The binder covers a patch of DNA topoisomerase IV where strands carrying aromatic and other nonpolar side chains are bordered by loops and a short helix. It is a helical minibinder of 91 residues.

Target sequence: MKKLLLLPLLLLFISCYNVERDCKDFRTGKFSFEYEVDGVKKTTVFERNDSLEIETYDGKTDTASIRWINDCEYILKKLHPKNMAEEKSIEMKILTTSENTYTFEFGMVGIPGKQKGIVTKLAD

Starting binder: SKIKKYIAKVKDESESLNDSYSPAFAPVLLRGLAYEVKKEIVKDYKNKEILKEKLSKIIEKEFKKGINSSLPLKELLDIILSKIEEFVESQ

Modelled complex:
């Protein structure tokens, strides 16, 4: 009986042990994100380095500054906002990680409602 | 009149939601614009907490409904802002 209880506890510890270390694997690199707008699936490609996140879509480039709160959460703020909505910061939180993907949620700081998504790491 | 002018400004600024933004962020930005209008409206109201709650319910209801029916984002924002204005004018 005691041996069976120890096995489940060990599995729980292994899961908890890996979470924050795995987020660090995604701090920088080249990534893709698939989403849906107006019933159409689309993909964006973006890069993240120590200070900037750079997204390219339809030949357009958007650049935002990054501020990490902890290993798994960061704040985006557009460098060149085009309107009052873009002046607001976006909250990004990595929820789960695997070898080359992570799930995340994002929304405007201080505003209810988050969107969720899956990101694929394409390169270091 | 002040609220109408602010709503008109927000509608004007939102013309580029689908064209100028990275499309991945457009729904989040739309929600943010609606909440900025709420913030401006409640600024001088006597019963701010009740008004905040009612306006938030309007925003979330119409946002969810529009997203679920794949409504164009500009049209969705126009509907939300019109519902907000209609509610405020009925007070």
């Amino acid at each position: 009986m005691k041996k069976l209880l120890l096995l489940p506890l060990l599995l729980l510890f292994i899961s908890c042990y890996n979470v924050e270390r795995d987020c660090k694997d995604f701090r920088t690199g080249k990534f893709s994100f698939e989403y849906e707008v107006d019933g159409v699936k689309k993909t964006t490609v973006f890069e993240r380095n120590d200070s900037l996140e750079i997204e390219t879509y339809d030949g357009k480039t958007d650049t935002a500054s990054i501020r990490w709160i902890n290993d798994c959460e960061y704040i985006l703020k557009k460098l060149h906002p085009k309107n009052m909505a873009e002046e607001k910061s976006i909250e990004m939180k990595i929820l789960t990680t695997s070898e080359n993907t992570y799930t995340f949620e994002f929304g405007m700081v201080g505003i209810p409602g988050k969107q969720k998504g899956i990101v694929t790491k394409l390169a270091d | 009149s002040k609220i109408k002018k602010y709503i008109a400004k927000v509608k004007d600024e939102s013309e580029s939601l689908n064209d100028s933004y990275s499309p991945a962020f457009a729904p989040v930005l739309l929600r943010g614009l609606a909440y900025e209008v709420k913030k401006e409206i409640v600024k001088d109201y006597k019963n701010k907490e009740i008004l905040k709650e009612k306006l938030s319910k309007i925003i979330e209801k119409e946002f969810k409904k529009g997203i679920n029916s794949s409504l164009p984002l500009k049209e969705l924002l126009d509907i939300i802002l019109s519902k907000i204005e209609e509610f405020v004018e009925s007070q």

All structures and binding changes here are computed predictions, not measurements. Each design adds mutations to the parent, the best binder so far. Residues belong to the binder unless marked as the target's.

## Design 1: L33I, P72V

Q: L33 rests on target M84 and A85, while P72 grazes target D38. Is the L33I, P72V variant predicted to bind better than the parent, worse, or the same?

A: About the same, so the parent stays. I33 keeps only target A85, and V72 makes no lasting contact. The lost contacts seem dispensable.

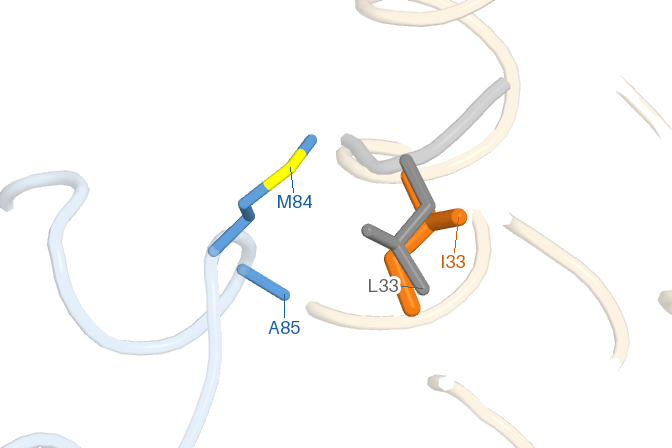
L33I beside target M84 and A85, with the old side chain gray, the new one orange and target residues blue. Here and below, any dashes link polar atoms that lie close in one sampled model; a bond that most other predictions lack is treated as absent in the text.

## Design 2: Y21H, E60R

Q: Y21 hydrogen-bonds to target N83 and lies against target E86, while E60 brushes target P112. Do Y21H and E60R push predicted affinity up or down?

A: Neither, it seems, and they are dropped. H21 meets target D62 and K82, and its backbone bonds to target Y57, perhaps offsetting the lost contacts. R60 finds no steady partner.

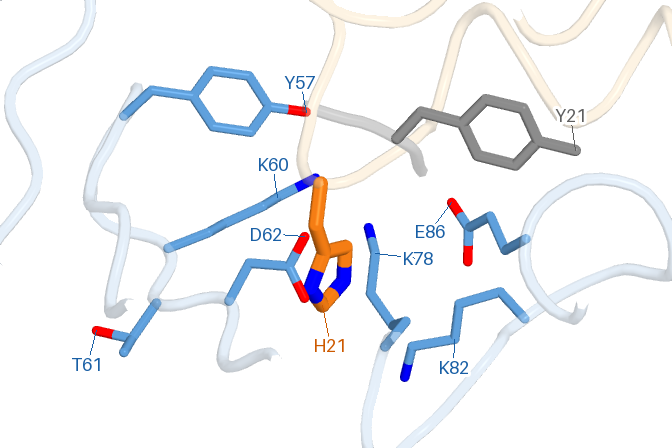
Y21H with target Y57, D62, K82 and E86.

## Design 3: A24S, F25V

Q: In helix 2, A24 sits against target F33 and Y35, and F25 against target I90, M92 and F106. Do A24S and F25V compromise recognition?

A: Yes, predicted recognition suffers, and the parent stays. S24 trades target Y35 for a hydrogen bond to target E55, while V25 reaches only target I90. A polar serine and a short valine probably cover this greasy surface poorly.

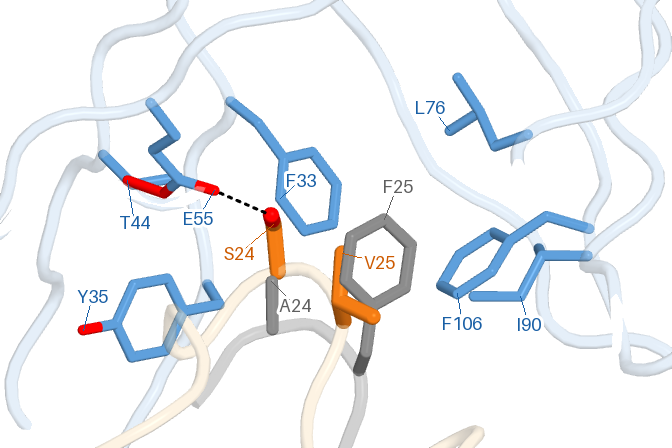
A24S and F25V with target F33, Y35, E55, I90 and F106.

## Design 4: E13H, Y21K

Q: E13, in helix 1, touches target M84 and bonds to its backbone, while Y21 meets target N83 and E86. With E13H and Y21K, is binding tightened or loosened?

A: Loosened, by the look of the prediction, so neither is kept. H13 still touches target M84 but loses the bond, and K21 shifts to target Y57. Either the missing bond or the missing ring at 21 could be responsible.

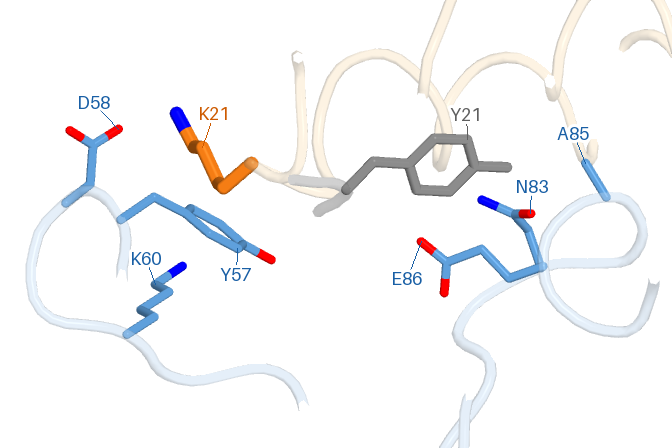
Y21K with target Y57, N83 and E86.

## Design 5: K9T, E13R, Y21W, L33A

Q: K9 skims target M84, which E13 and L33 also contact, and Y21 bonds to target N83. True or false: with K9T, E13R, Y21W and L33A, predicted binding falls below the parent's?

A: False; it is about level, and the parent stays. T9, R13 and A33 have no stable contacts, while W21 settles on target K78 and I90. Its broad ring may compensate, or the contacts with target M84 may matter little.

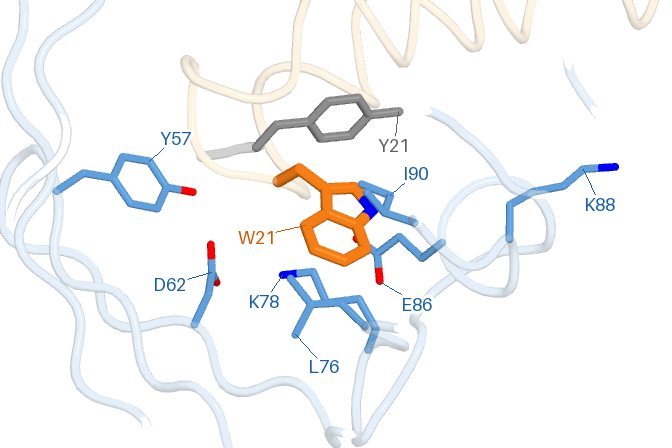
Y21W with target K78, E86 and I90.

## Design 6: P23K, R31A

Q: P23 nestles against target Y35 and Y57, and R31 against target I111 and G113. Is binding better, worse or the same with P23K and R31A?

A: Much the same in the prediction, so both are left behind. K23 retains target Y35, and A31 only grazes target I111 and P112. Arginine's long side chain appears unnecessary here.

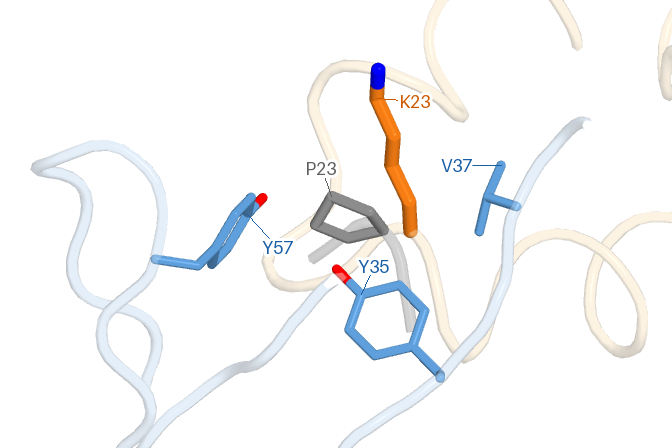
P23K with target Y35, V37 and Y57.

## Design 7: L33P, E36D

Q: L33 leans on target M84 and A85, and E36 forms a salt bridge with target K88. Do L33P and E36D move predicted affinity up or down?

A: Far down, and the design is discarded. No reliable bound structure emerges. Proline inside helix 2 is the likely culprit, since it cannot donate a backbone hydrogen bond, but the mutations are not tested separately.

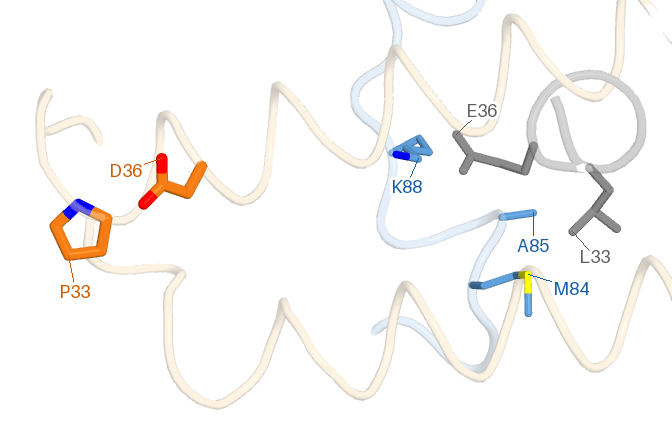
L33P and E36D laid onto the parent's pose, with target M84, A85 and K88.

## Design 8: P23I, V28F

Q: P23 touches target Y35 and Y57, while V28 fits among target F106, G107, M108 and Q115. Do P23I and V28F impair recognition?

A: Yes, predicted binding weakens, and the parent stays. The binder's placement becomes uncertain. Phenylalanine may be too bulky for valine's niche, though losing proline at the start of the helix could also contribute.

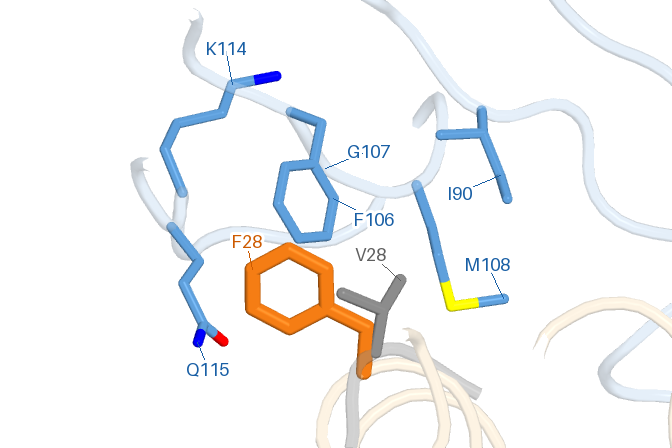
V28F with target F106, G107, M108 and Q115.

## Design 9: D19N, V28L, L29P, Y35A

Q: D19's backbone bonds to target K60, and V28 sits by target F106. L29 contacts target A85, E86 and M108, and binder Y35 covers target I111 and P112. Do D19N, V28L, L29P and Y35A tighten or loosen binding?

A: They loosen it greatly in the prediction, and none is kept. The complex is too uncertain to read contacts from. Proline plausibly distorts helix 2, while alanine removes an aromatic surface.

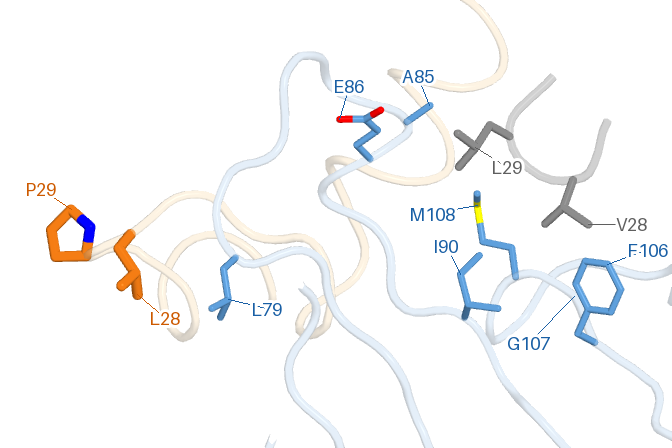
V28L and L29P laid onto the parent's pose, with target A85, E86, F106 and M108.

## Design 10: A24W, P27K, V28Q, R31V

Q: A24 meets target F33 and Y35, and P27 brushes target Q115. V28 touches target F106, G107, M108 and Q115, and R31 target I111 and G113. True or false: A24W, P27K, V28Q and R31V weaken predicted binding?

A: True, so the parent stays. W24 contacts target F33 and F106, Q28 keeps only target F106, and K27 and V31 hardly engage. Bulk at 24 and polarity at 28 may spoil a close nonpolar fit.

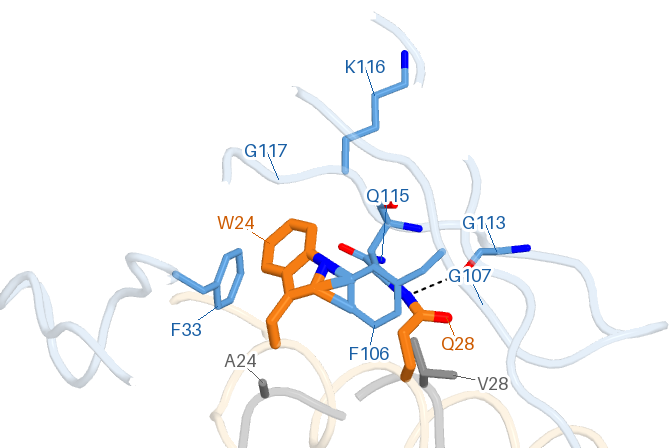
A24W and V28Q with target F33, F106, G107 and Q115.

## Design 11: Y21R, F25S

Q: Y21 lies on target N83 and E86, and F25 on target I90, M92 and F106. Is the Y21R, F25S variant better, worse or the same?

A: Its predicted binding is far worse, and it is dropped. No trustworthy pose is found. Two rings disappear together, and small, polar serine probably cannot replace phenylalanine's hydrophobic packing.

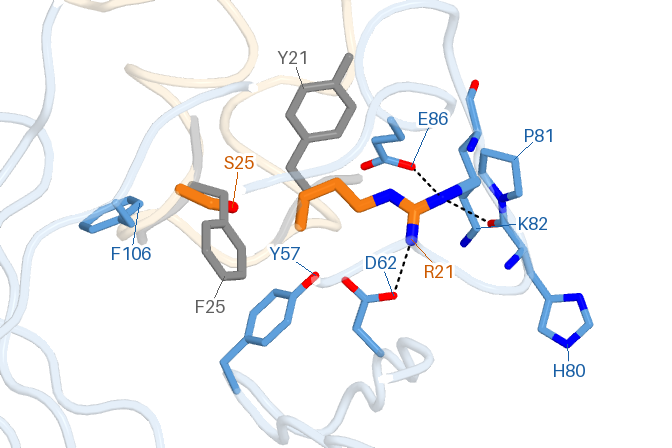
Y21R and F25S with target Y57, E86 and F106.

## Design 12: V10T, S20N, P23A, P27S

Q: V10 touches target M84, S20 target K82, and P23 target Y35 and Y57, while P27 skims target Q115. Do V10T, S20N, P23A and P27S send predicted affinity up or down?

A: Down, so the parent stays. The binder cannot be placed with confidence, leaving no contacts to explain the result. Removing two prolines may alter the start of helix 2.

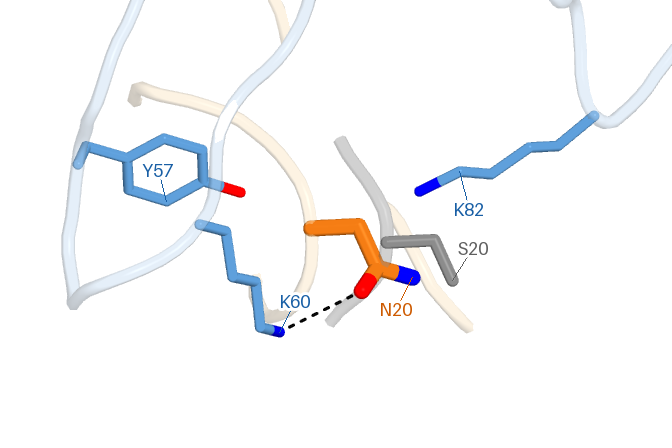
S20N with target Y57, K60 and K82.

## Design 13: D19E, E36D

Q: D19 bonds through its backbone to target K60, and E36 pairs with target K88. Do D19E and E36D compromise recognition?

A: No, predicted recognition improves, and this becomes the parent. E19 reaches target K82, D36 keeps the salt bridge while adding target M84, and S20's backbone now bonds to target K78. Both charges are preserved, so the gain probably comes from fit. It also strengthens the case against the proline in design 7.

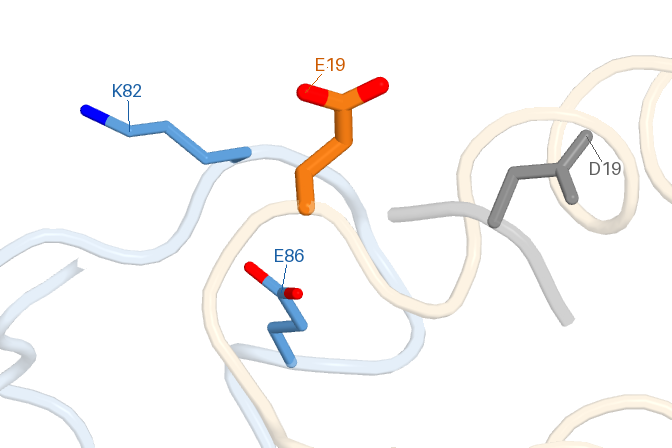
D19E with target K82 and E86, the old binder laid onto the new pose.

## Design 14: E13K, D36Q

Q: E13 bonds to the backbone of target M84, while D36 touches that residue and pairs with target K88. With E13K and D36Q, is binding tighter or looser?

A: Much looser, the prediction says, and both are rejected. K13 only brushes target M84, and Q36 touches target K88 without a salt bridge. Losing two acids near a lysine-rich surface is probably costly. E13R is tolerated in design 5, which casts more suspicion on D36Q.

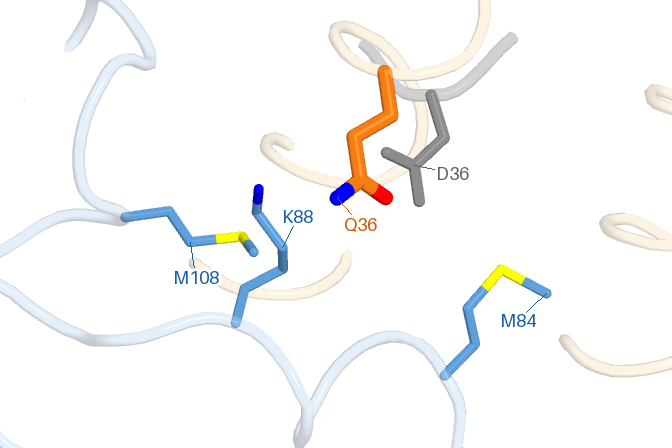
D36Q with target M84, K88 and M108.

## Design 15: S20N, R31F

Q: In this parent, S20 hydrogen-bonds to target K78 and E86. R31 touches target I111 and G113 and bonds to the backbone of target P112. True or false: with S20N and R31F, the binder no longer matches the parent?

A: True, it is predicted to bind less well and is set aside. N20 keeps the backbone bond to target K78 but loses target E86. F31 lies along the same target loop as R31, without the bond. Either polar loss could matter, though design 6 tolerates alanine at 31.

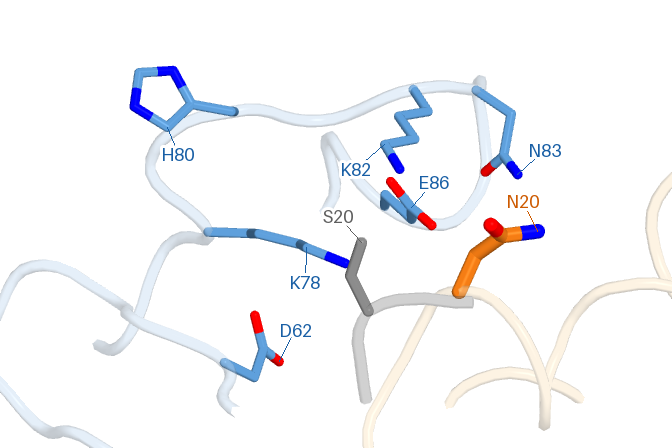
S20N with target K78, K82 and E86.

## Design 16: S22N, L29M, R31N, G32A

Q: S22 bonds to target E55 and touches target Y57, and L29 rests on target A85 and E86. R31 bonds to target P112, while G32 scarcely reaches target K88, M108 and I111. Is predicted binding better, worse or the same with S22N, L29M, R31N and G32A?

A: Better, and all four carry forward. N22 hydrogen-bonds to target T44 and E55 and, through its backbone, to target Y57. M29 and A32 both press against target K88 and M108, and N31 preserves the bond to target P112. Extra hydrogen bonds and fuller packing may share the credit, along with alanine's preference for helices.

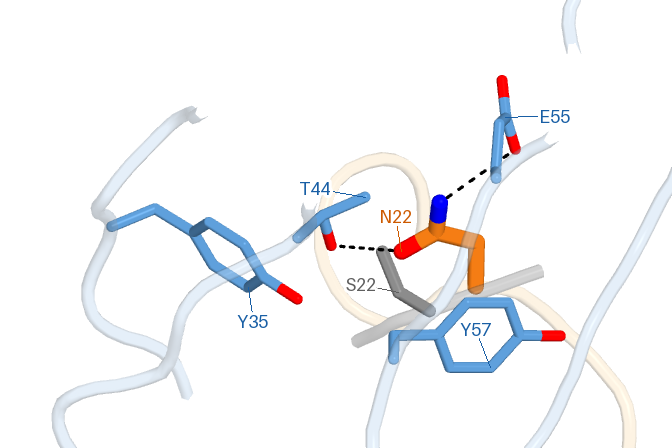
S22N with target Y35, T44, E55 and Y57.

## Design 17: Y21R, A24I

Q: Y21 now rests on target E86 and I90, and A24 on target F33 and Y35. Do Y21R and A24I raise or lower predicted affinity?

A: They lower it, so the parent stays. R21 merely grazes target Y57, I24 exchanges target Y35 for target F106, and N22 loses its bond to target T44. The lost ring or the added bulk may unsettle this stretch.

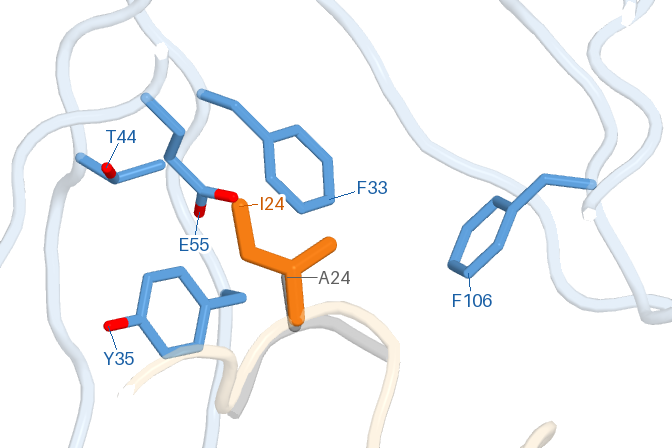
A24I with target F33, Y35, T44 and F106.

## Design 18: L17F, V28T

Q: L17 lightly touches target A85, and V28 is tucked against target F106, G107, M108 and Q115. Do L17F and V28T harm recognition?

A: Yes, in the prediction, and neither is kept. F17 has no steady contact, while T28 gains hydrogen bonds to target Q115 but loses target F106. Threonine is about valine's size, suggesting that nonpolar character matters here, although F17 could contribute.

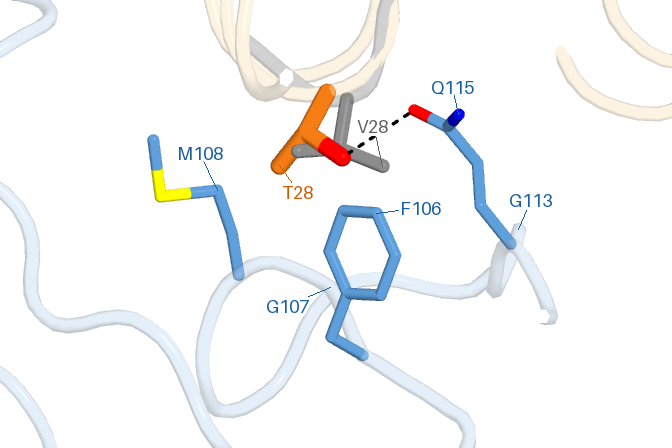
V28T with target F106, G107, M108 and Q115.

## Design 19: V10T, K54I

Q: Neither V10 in helix 1 nor K54 in helix 3 steadily touches the target in this parent. With V10T and K54I, is binding tightened or loosened?

A: Tightened, going by the prediction, and both are kept. Neither new residue holds a target contact, though P27 now settles against target Q115. The contacts do not readily explain the gain.

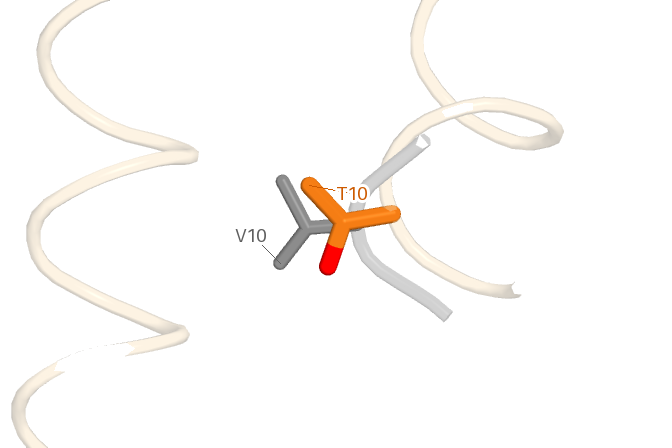
V10T, with no target residue near enough to draw.

## What the predictions favor

Design 19 is the best overall, with far better predicted binding than the start. It carries V10T, D19E, S22N, L29M, R31N, G32A, E36D and K54I.

Final binder: SKIKKYIAKTKDESESLNESYNPAFAPVMLNALAYDVKKEIVKDYKNKEILKEILSKIIEKEFKKGINSSLPLKELLDIILSKIEEFVESQ

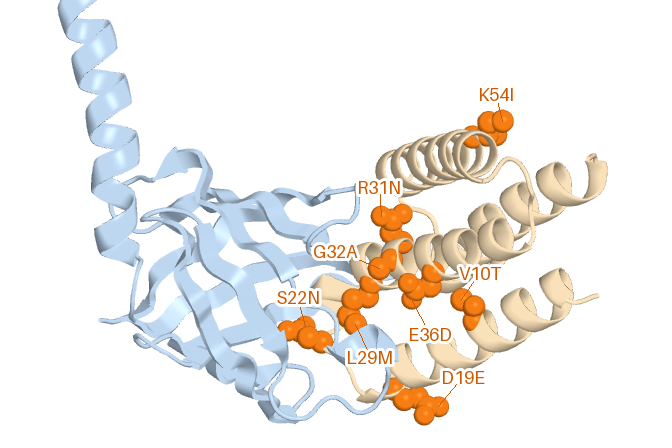
The final complex, with the target pale blue, the binder pale orange and side chains that differ from the start as orange spheres.

Because every design combines mutations, preferences at single positions are inferences. The predictions favor a closely fitted nonpolar face on helix 2: small A24 against target F33 and Y35, aromatic F25 against target I90, M92 and F106, and compact V28 against target F106 through M108. M29, A32 and binder Y35 extend that face across target M108, I111 and P112.

Around it, they favor an acid at 36 for target K88, serine at 20 for target E86, and asparagine at 22 for target T44 and E55. Position 21 accepts several rings, while 31 and 33 tolerate smaller side chains.

The changes to avoid are those that accompany weaker predicted binding: proline at 29 or 33, replacements for A24, F25 or V28, asparagine at 20, lysine or arginine at 21, and loss of the negative charge at 36.